Designing a minibinder against dimethylargininase

The target is dimethylargininase from Clostridiaceae.

Target sequence: MQKKERQIETPYIKEFSEKHHFKLYEMENNIEGGDVLHHNDVIFVGLSSRTKLAAIDELKAAFSKFKISAEVIPISFDTTKPHLDCVFNTLDKDHGVICPYVFNYQDIRKYVPNLYEITKTDADNFGTNFVNLGNKKVLCSNMNVADMLNNEGCDVQYIDYSEINKNEGSLGCSILYLNRNRKF

Starting binder sequence: QYISRFFFGDFGIQFSPFKNDDGERIIVVFLFNPKSGKLSLFIFDVDDDDDDEDDGFKKALKILEKLAKYMKDKKLRKALEEIVKVMKEIEKQ

Modelled complex:
Amino acid sequence: MQKKERQIETPYIKEFSEKHHFKLYEMENNIEGGDVLHHNDVIFVGLSSRTKLAAIDELKAAFSKFKISAEVIPISFDTTKPHLDCVFNTLDKDHGVICPYVFNYQDIRKYVPNLYEITKTDADNFGTNFVNLGNKKVLCSNMNVADMLNNEGCDVQYIDYSEINKNEGSLGCSILYLNRNRKF
Amino acid sequence: QYISRFFFGDFGIQFSPFKNDDGERIIVVFLFNPKSGKLSLFIFDVDDDDDDEDDGFKKALKILEKLAKYMKDKKLRKALEEIVKVMKEIEKQ
Repeated sequence: MQKKERQIETPYIKEFSEKHHFKLYEMENNIEGGDVLHHNDVIFVGLSSRTKLAAIDELKAAFSKFKISAEVIPISFDTTKPHLDCVFNTLDKDHGVICPYVFNYQDIRKYVPNLYEITKTDADNFGTNFVNLGNKKVLCSNMNVADMLNNEGCDVQYIDYSEINKNEGSLGCSILYLNRNRKF
Repeated sequence: QYISRFFFGDFGIQFSPFKNDDGERIIVVFLFNPKSGKLSLFIFDVDDDDDDEDDGFKKALKILEKLAKYMKDKKLRKALEEIVKVMKEIEKQ
């Protein structure tokens, strides 16, 4: 591989990062954000049309190189769905929502033992694209899944999916809907 | 455990707290760049002697400020600066 594929890691940035005690790694293989789901001590990575096994192998190698104590778990699913977040999501350390588009759900169950299974129809209607806010609070755009989660003890607020997947408008609105799932 | 995802346009960033092989706390920042289709990882050591007074939101804010200061890509730097601005407003809540 030629060094020109690492152009964003200039000598200045690399020297500064070493002085300030952080490290930078830029992946060469394509990986979609919707395919990456952090859960506890693992990263689930969806094998979608745009995220392939080579990206997973590269991420594993990076974790090993930087001594990151986390497992990278590949998840196989029907690639007519664009990303992992269209077929699987988590609610808390032990619970998640999954559908029959996922092929190797046993690899998920090892880390998320309590899976609520929804239909393909509900998955097609954004059933797993909900926003997990933590503390059993969820923003959901699928009425059937919202009802199910509410019956299971979640505090579920219905929201139109365009608000969840909003990529325009103020950054504050986007942050409020997508990354308040843990106040830390 | 702190998991936080931020979106601005197609740009995405995720803060993932982990431990290293020595059991020390780290934060891996995943930066999703939709223009290149690439993922960048920024690995930050977290002081193991820190008490629980600082939440991960404040730690994430400090990391973003450092990254925005040193990014050369003008569009990415502007996006990071806007995220920092919004996070500061949220911190007031």

All structures and binding effects described here are predicted; none are measured.

1. Q: Are F32D and L41F predicted to be deleterious to binding?
A: Yes, deleterious. In binder strand 3, Asp32 hydrogen-bonds to target Gly33 but gives up target Val36. In strand 4, Phe41 still pairs with the backbone of target Tyr25 and trades Met27 for Ala62. The binder moves, perhaps to accommodate the bulkier ring or the new charge. The starting design remains the parent sequence.

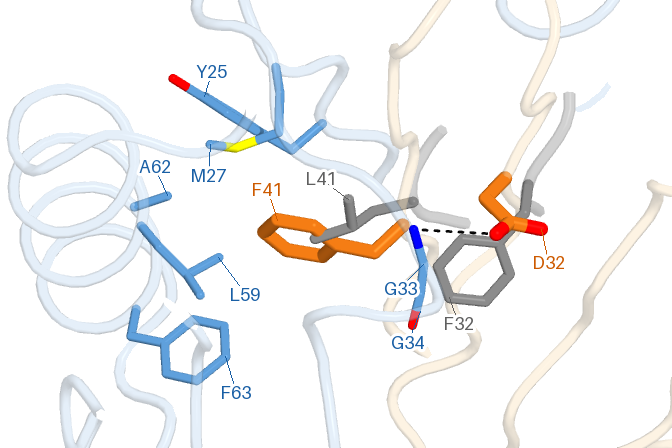
L41F and F32D near target Tyr25, Gly33 and Phe63, with old side chains gray, new ones orange and target residues blue. The close-ups each come from a single predicted structure, whose polar contacts are dashed; only those that persist from model to model count as bonds in the text.

2. Q: What is the expected binding outcome of F18L with F30M?
A: Probably unchanged binding. Leu18 in strand 2 keeps target His38, Ile68 and Ala70 but loses Asp41 and Ile43. Met30 in strand 3 only grazes target Ile43 and Phe63, which the ring rested against. Nonaromatic hydrophobic side chains seem adequate here. The parent sequence stays.

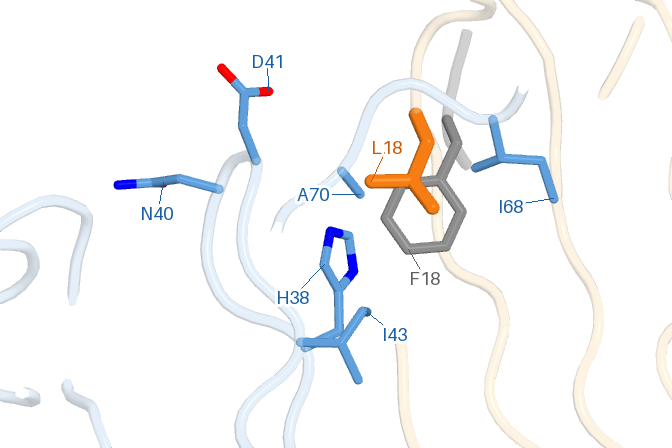
F18L with target His38, Ile43, Ile68 and Ala70.

3. Q: Is predicted binding impaired by Y2R with I43R?
A: Yes, impaired. Near the binder's N-terminus, Arg2 loses the tyrosine's contact with target Arg182. Arg43 in strand 4 keeps its backbone pairing with target Lys23, but loses Ile68 and brings positive charge close to that lysine. Repulsion is a plausible cause, and both mutations are dropped.

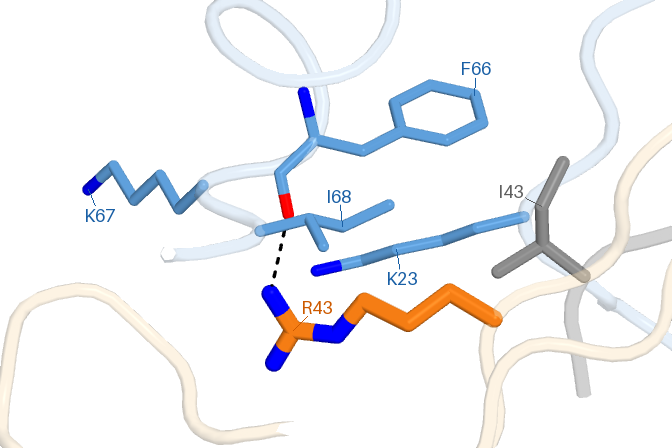
I43R with target Lys23, Phe66 and Ile68.

4. Q: Can the R5Q/K38Y variant out-bind the parent sequence in the prediction?
A: No, it falls short and is discarded. Arg5 in strand 1 hydrogen-bonds to the backbone of target Gly33 and Val36, whereas the shorter glutamine just brushes Val36. In strand 4, Tyr38 swaps a hydrogen bond to target Glu28 for contact with Arg6. Either loss may matter.

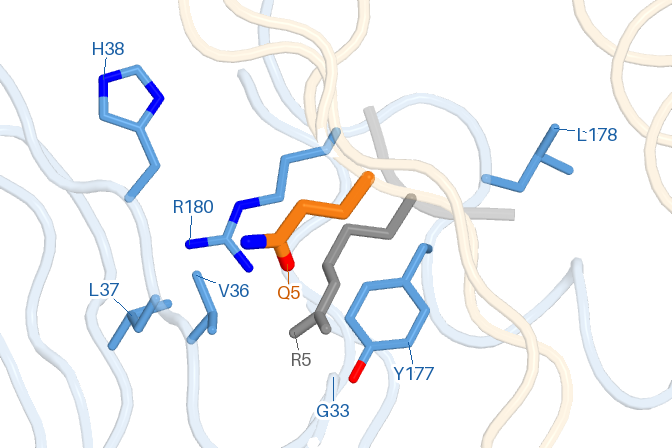
R5Q with target Gly33, Val36 and His38.

5. Q: Are N20V and D21P deleterious to modelled binding?
A: Yes, severely. Position 20, ending strand 2, only skims the target with either residue. Asp21 in the next loop pairs with the backbone of target Lys67, and that bond disappears with proline, which lacks an amide hydrogen. This probably helps displace the binder. Neither mutation is kept.

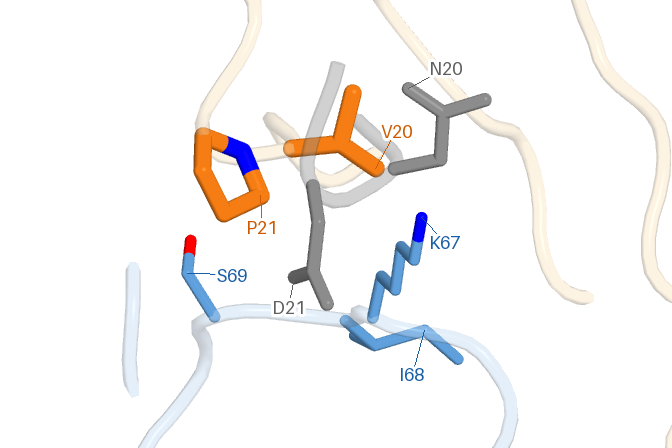
D21P and N20V with target Lys67, Ile68 and Ser69.

6. Q: What is the expected binding outcome of F6M with F42K?
A: Probably greatly diminished binding. Position 6 in strand 1 has no lasting target contact before or after. Lys42 in strand 4 still meets target Phe22 and Leu24, but a charge likely suits this hydrophobic patch less well than a ring. The parent sequence stands.

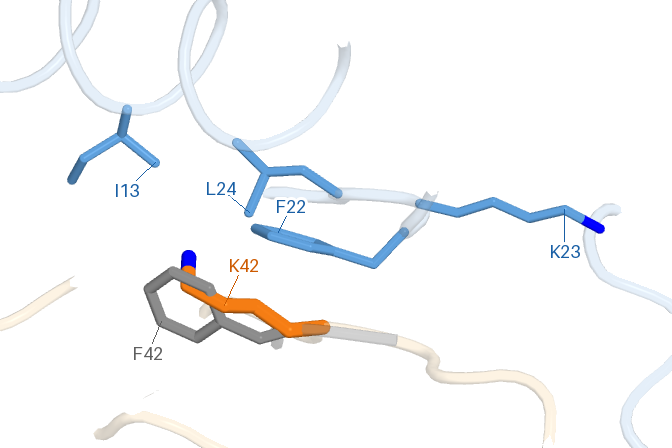
F42K with target Ile13, Phe22 and Leu24.

7. Q: Is predicted binding impaired by G9K with L39E?
A: Yes, impaired. Lys9 adds a faint contact with target Glu168 from a previously uninvolved loop position. Glu39 in strand 4 retains the leucine's backbone pairing with target Met27, but sets a carboxylate against Met27 and Ile31, where shedding water is probably costly. The variant is rejected.

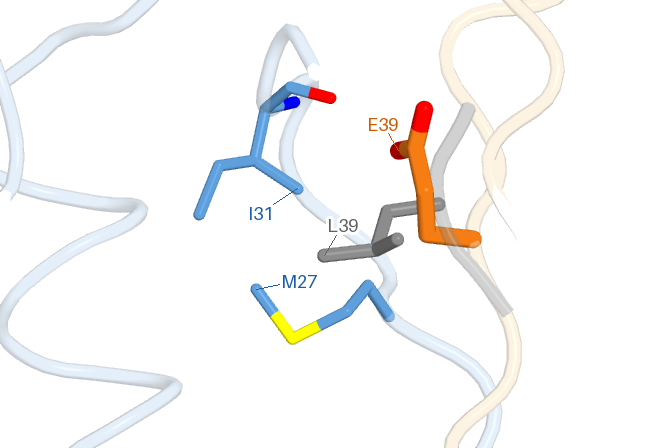
L39E with target Met27 and Ile31.

8. Q: Is the F18L/S36V variant expected to out-bind the parent sequence?
A: No, it ties. This time Leu18 holds only target His38 and Ala70, while loop position 36 stays at the fringe near target Asn30. The ring at 18 again looks dispensable, but the parent sequence is retained.

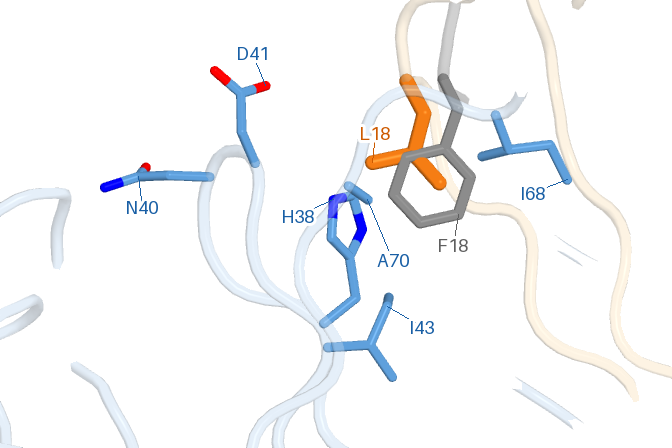
F18L with target His38, Asp41, Ile68 and Ala70.

9. Q: Are G9W and Y70E predicted to be deleterious?
A: Yes, deleterious. Trp9 reaches from its loop to target Glu168. In binder helix 1, Tyr70 lies against target Tyr12 and Phe16; glutamate keeps both nearby and adds a salt bridge to Lys19 and a hydrogen bond to His20. These gains may not repay losing the ring or the flexible glycine. Both mutations are dropped.

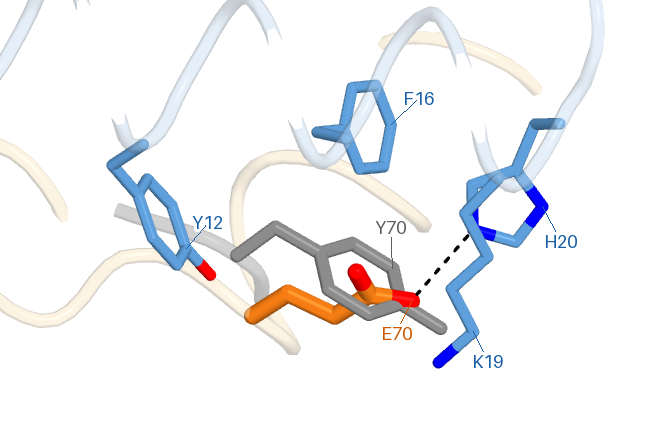
Y70E with target Tyr12, Phe16, Lys19 and His20.

10. Q: What is the expected binding outcome of S16V with L39Y?
A: Probably much weaker binding, with no reliable placement of the binder. Valine cannot make the side-chain hydrogen bond from Ser16 in strand 2 to target His38, and tyrosine may crowd the leucine's site at target Met27 and Ile31. Both explanations are conjecture. The parent sequence stays.

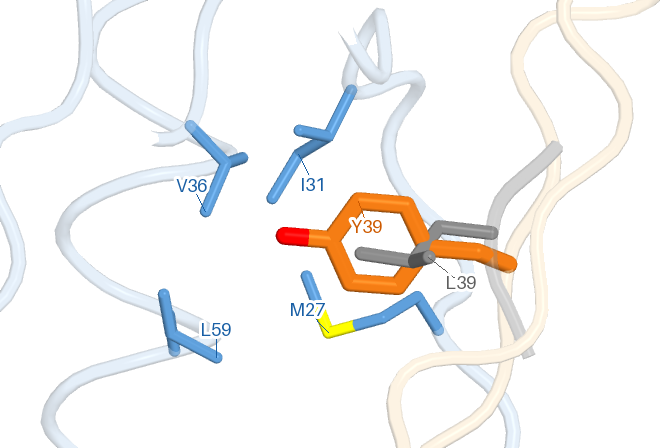
L39Y with target Met27, Ile31, Val36 and Leu59.

11. Q: Is modelled binding impaired by L41K with Y70L?
A: Yes, impaired. Lys41 leaves the leucine's hydrophobic site for a salt bridge with target Glu9, and binder positions 39 and 41 both lose their backbone pairing. Leu70 keeps target Phe16 but not Tyr12. Disruption of strand 4 is a likely cause, and neither mutation is adopted.

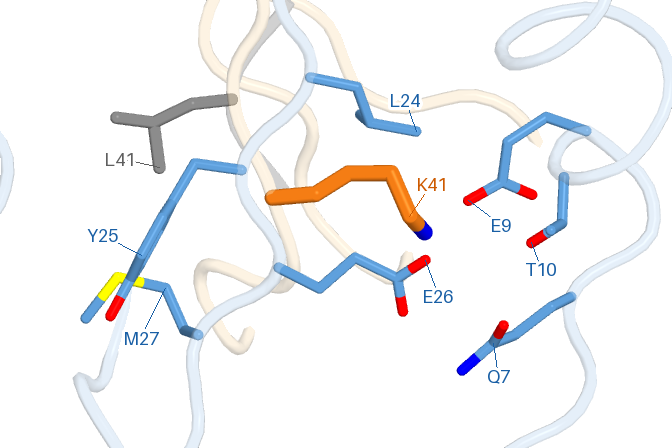
L41K with target Glu9, Leu24, Tyr25 and Glu26.

12. Q: Can the F7Y/F57V variant out-bind the parent sequence in the prediction?
A: Yes, it can. Position 7 in strand 1 goes from slight target contact to nothing persistent. Val57 in helix 1 gives up target Phe184 and only brushes Arg180. Elsewhere, binder Phe42 gains target Ile8 while Leu41 loses Met27 and Phe63. These contacts do not clearly explain the improvement. This variant becomes the parent sequence.

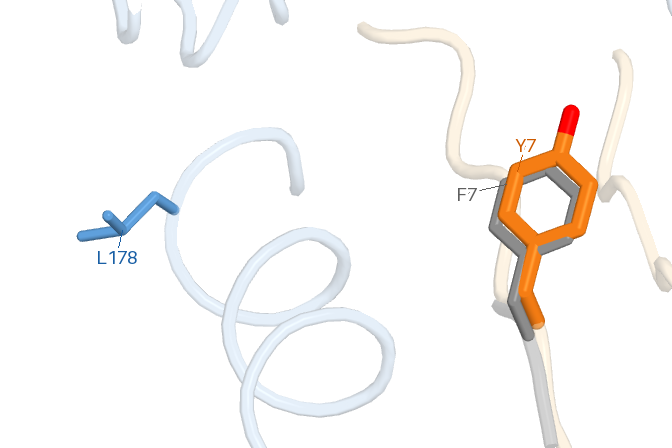
F7Y with target Leu178.

13. Q: Are D50E and I90V deleterious to predicted binding?
A: No, they are neutral. Loop position 50 stays acidic and out of steady contact. In helix 2, the smaller Val90 meets target Arg180 instead of Leu176. These conservative mutations seem tolerated but are not carried forward.

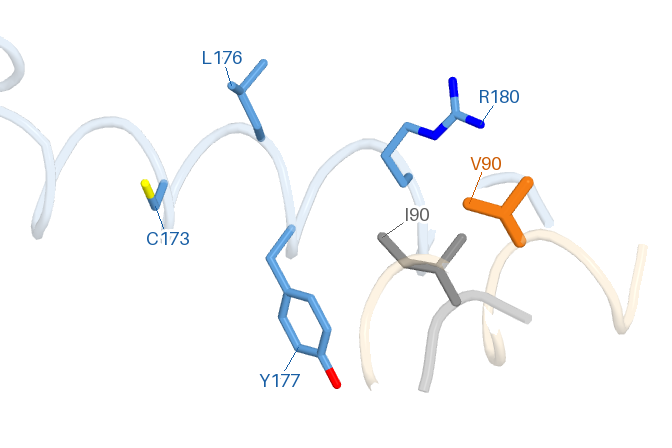
I90V with target Leu176 and Arg180.

14. Q: What is the expected binding outcome of I26L with P34N?
A: Probably improved binding. Leu26 in strand 3 preserves contact with target Ile68. In the loop after that strand, Pro34 only grazes target Glu32, whereas asparagine hydrogen-bonds to the backbone of Gly33. Binder Ser40 also gains a hydrogen bond to target Glu26. The new bonds may help, though neither mutation is tested alone. Both join the parent sequence.

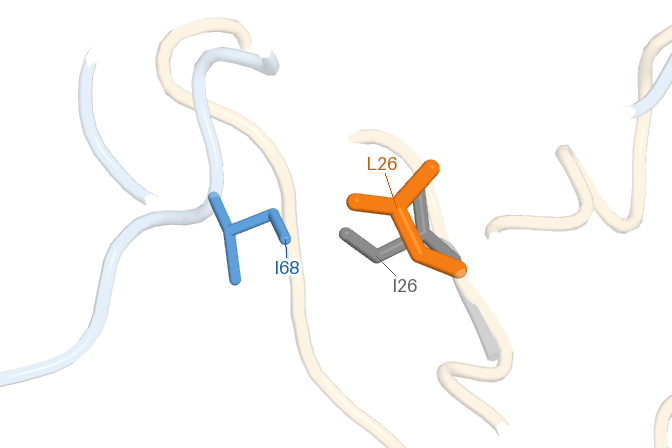
I26L with target Ile68.

15. Q: Is predicted binding impaired by I3L with F44R?
A: Yes, badly. Near the N-terminus, Leu3 loosens the isoleucine's contact with target His38. Arg44 in strand 4 still meets target Phe22 but replaces an aromatic partner with a charge. Either could contribute to the binder's displacement, and both are dropped.

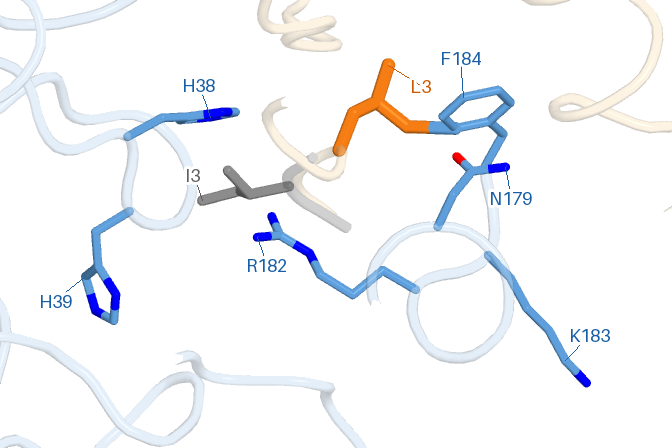
I3L with target His38, Arg182 and Phe184.

16. Q: Is the Q1Y/L26R variant expected to out-bind the parent sequence?
A: No, it ties. The first residue touches the target only lightly in either form. Arg26 still lies against target Ile68, perhaps using its hydrocarbon stem while its charge stays in water. The parent sequence is unchanged.

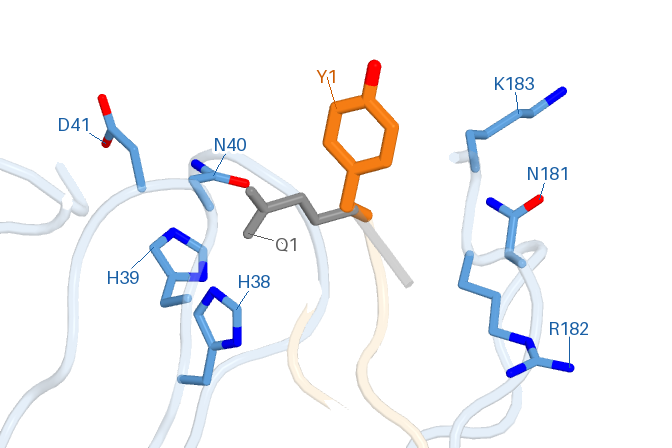
Q1Y with target Asn40, Arg182 and Lys183.

17. Q: Are F42D and M87K deleterious to modelled binding?
A: Yes, strongly. Asp42 hydrogen-bonds to target Ser17 and the backbone of Lys23 and Leu24, but loses Ile8 and puts a charge beside Phe22. Lys87 in helix 2 adds only a faint contact with target Leu178. Together with variant 6, this suggests position 42 needs a hydrophobic side chain. The variant is discarded.

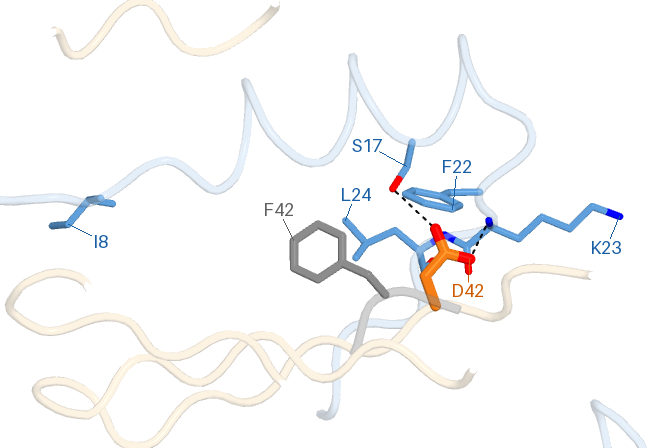
F42D with target Ile8, Ser17, Phe22 and Leu24.

18. Q: What is the expected binding outcome of F32H with K58Q?
A: Probably unchanged binding. His32 keeps target Gly33 and trades Glu32 and Val36 for Ile31, while position 58 in helix 1 stays uninvolved. Losing Val36 appears tolerable, so it is unlikely to explain variant 1 by itself. The parent sequence stays.

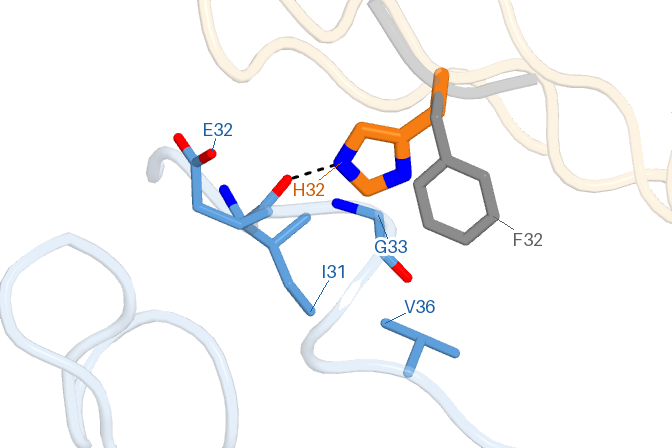
F32H with target Ile31, Glu32, Gly33 and Val36.

The best design is variant 14, carrying F7Y, I26L, P34N and F57V. It is predicted to bind far better than the starting design, with a confidently modelled interface.

Final binder sequence: QYISRFYFGDFGIQFSPFKNDDGERLIVVFLFNNKSGKLSLFIFDVDDDDDDEDDGVKKALKILEKLAKYMKDKKLRKALEEIVKVMKEIEKQ

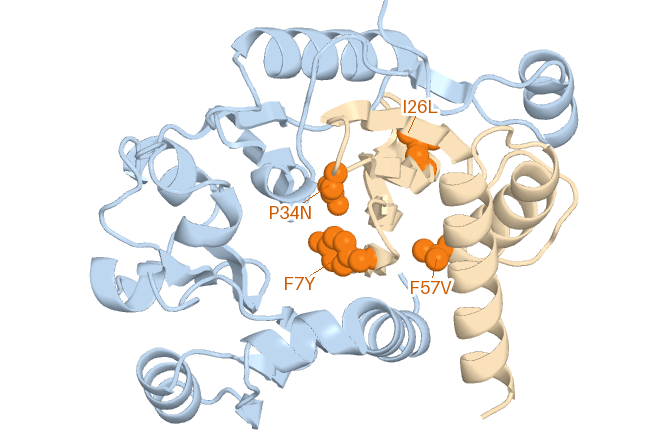
The final complex, with the target pale blue, the binder pale orange and side chains that differ from the start as orange spheres.

The predictions favor a binder that pairs backbone to backbone with the target: binder Leu39, Leu41 and Ile43 with target Met27, Tyr25 and Lys23, and binder Lys19 and Asp21 with target Ser69 and Lys67. Along strand 4 they favor leucine at 39 and 41, isoleucine at 43, and phenylalanine at 42 and 44 against target Phe22. They also support keeping binder Arg5 and Asn34 for hydrogen bonds to target Gly33, Ile3 and Ser16 at target His38, and Tyr70 near target Tyr12. Binder positions 18, 26, 30 and 32 appear more forgiving.

The predictions argue against charges at binder positions 39 and 41 to 44, larger rings at 39 or 41, proline at 21, and trading hydrophobic contact for extra polar bonds. Because the mutations come in pairs, each single-position preference remains an inference.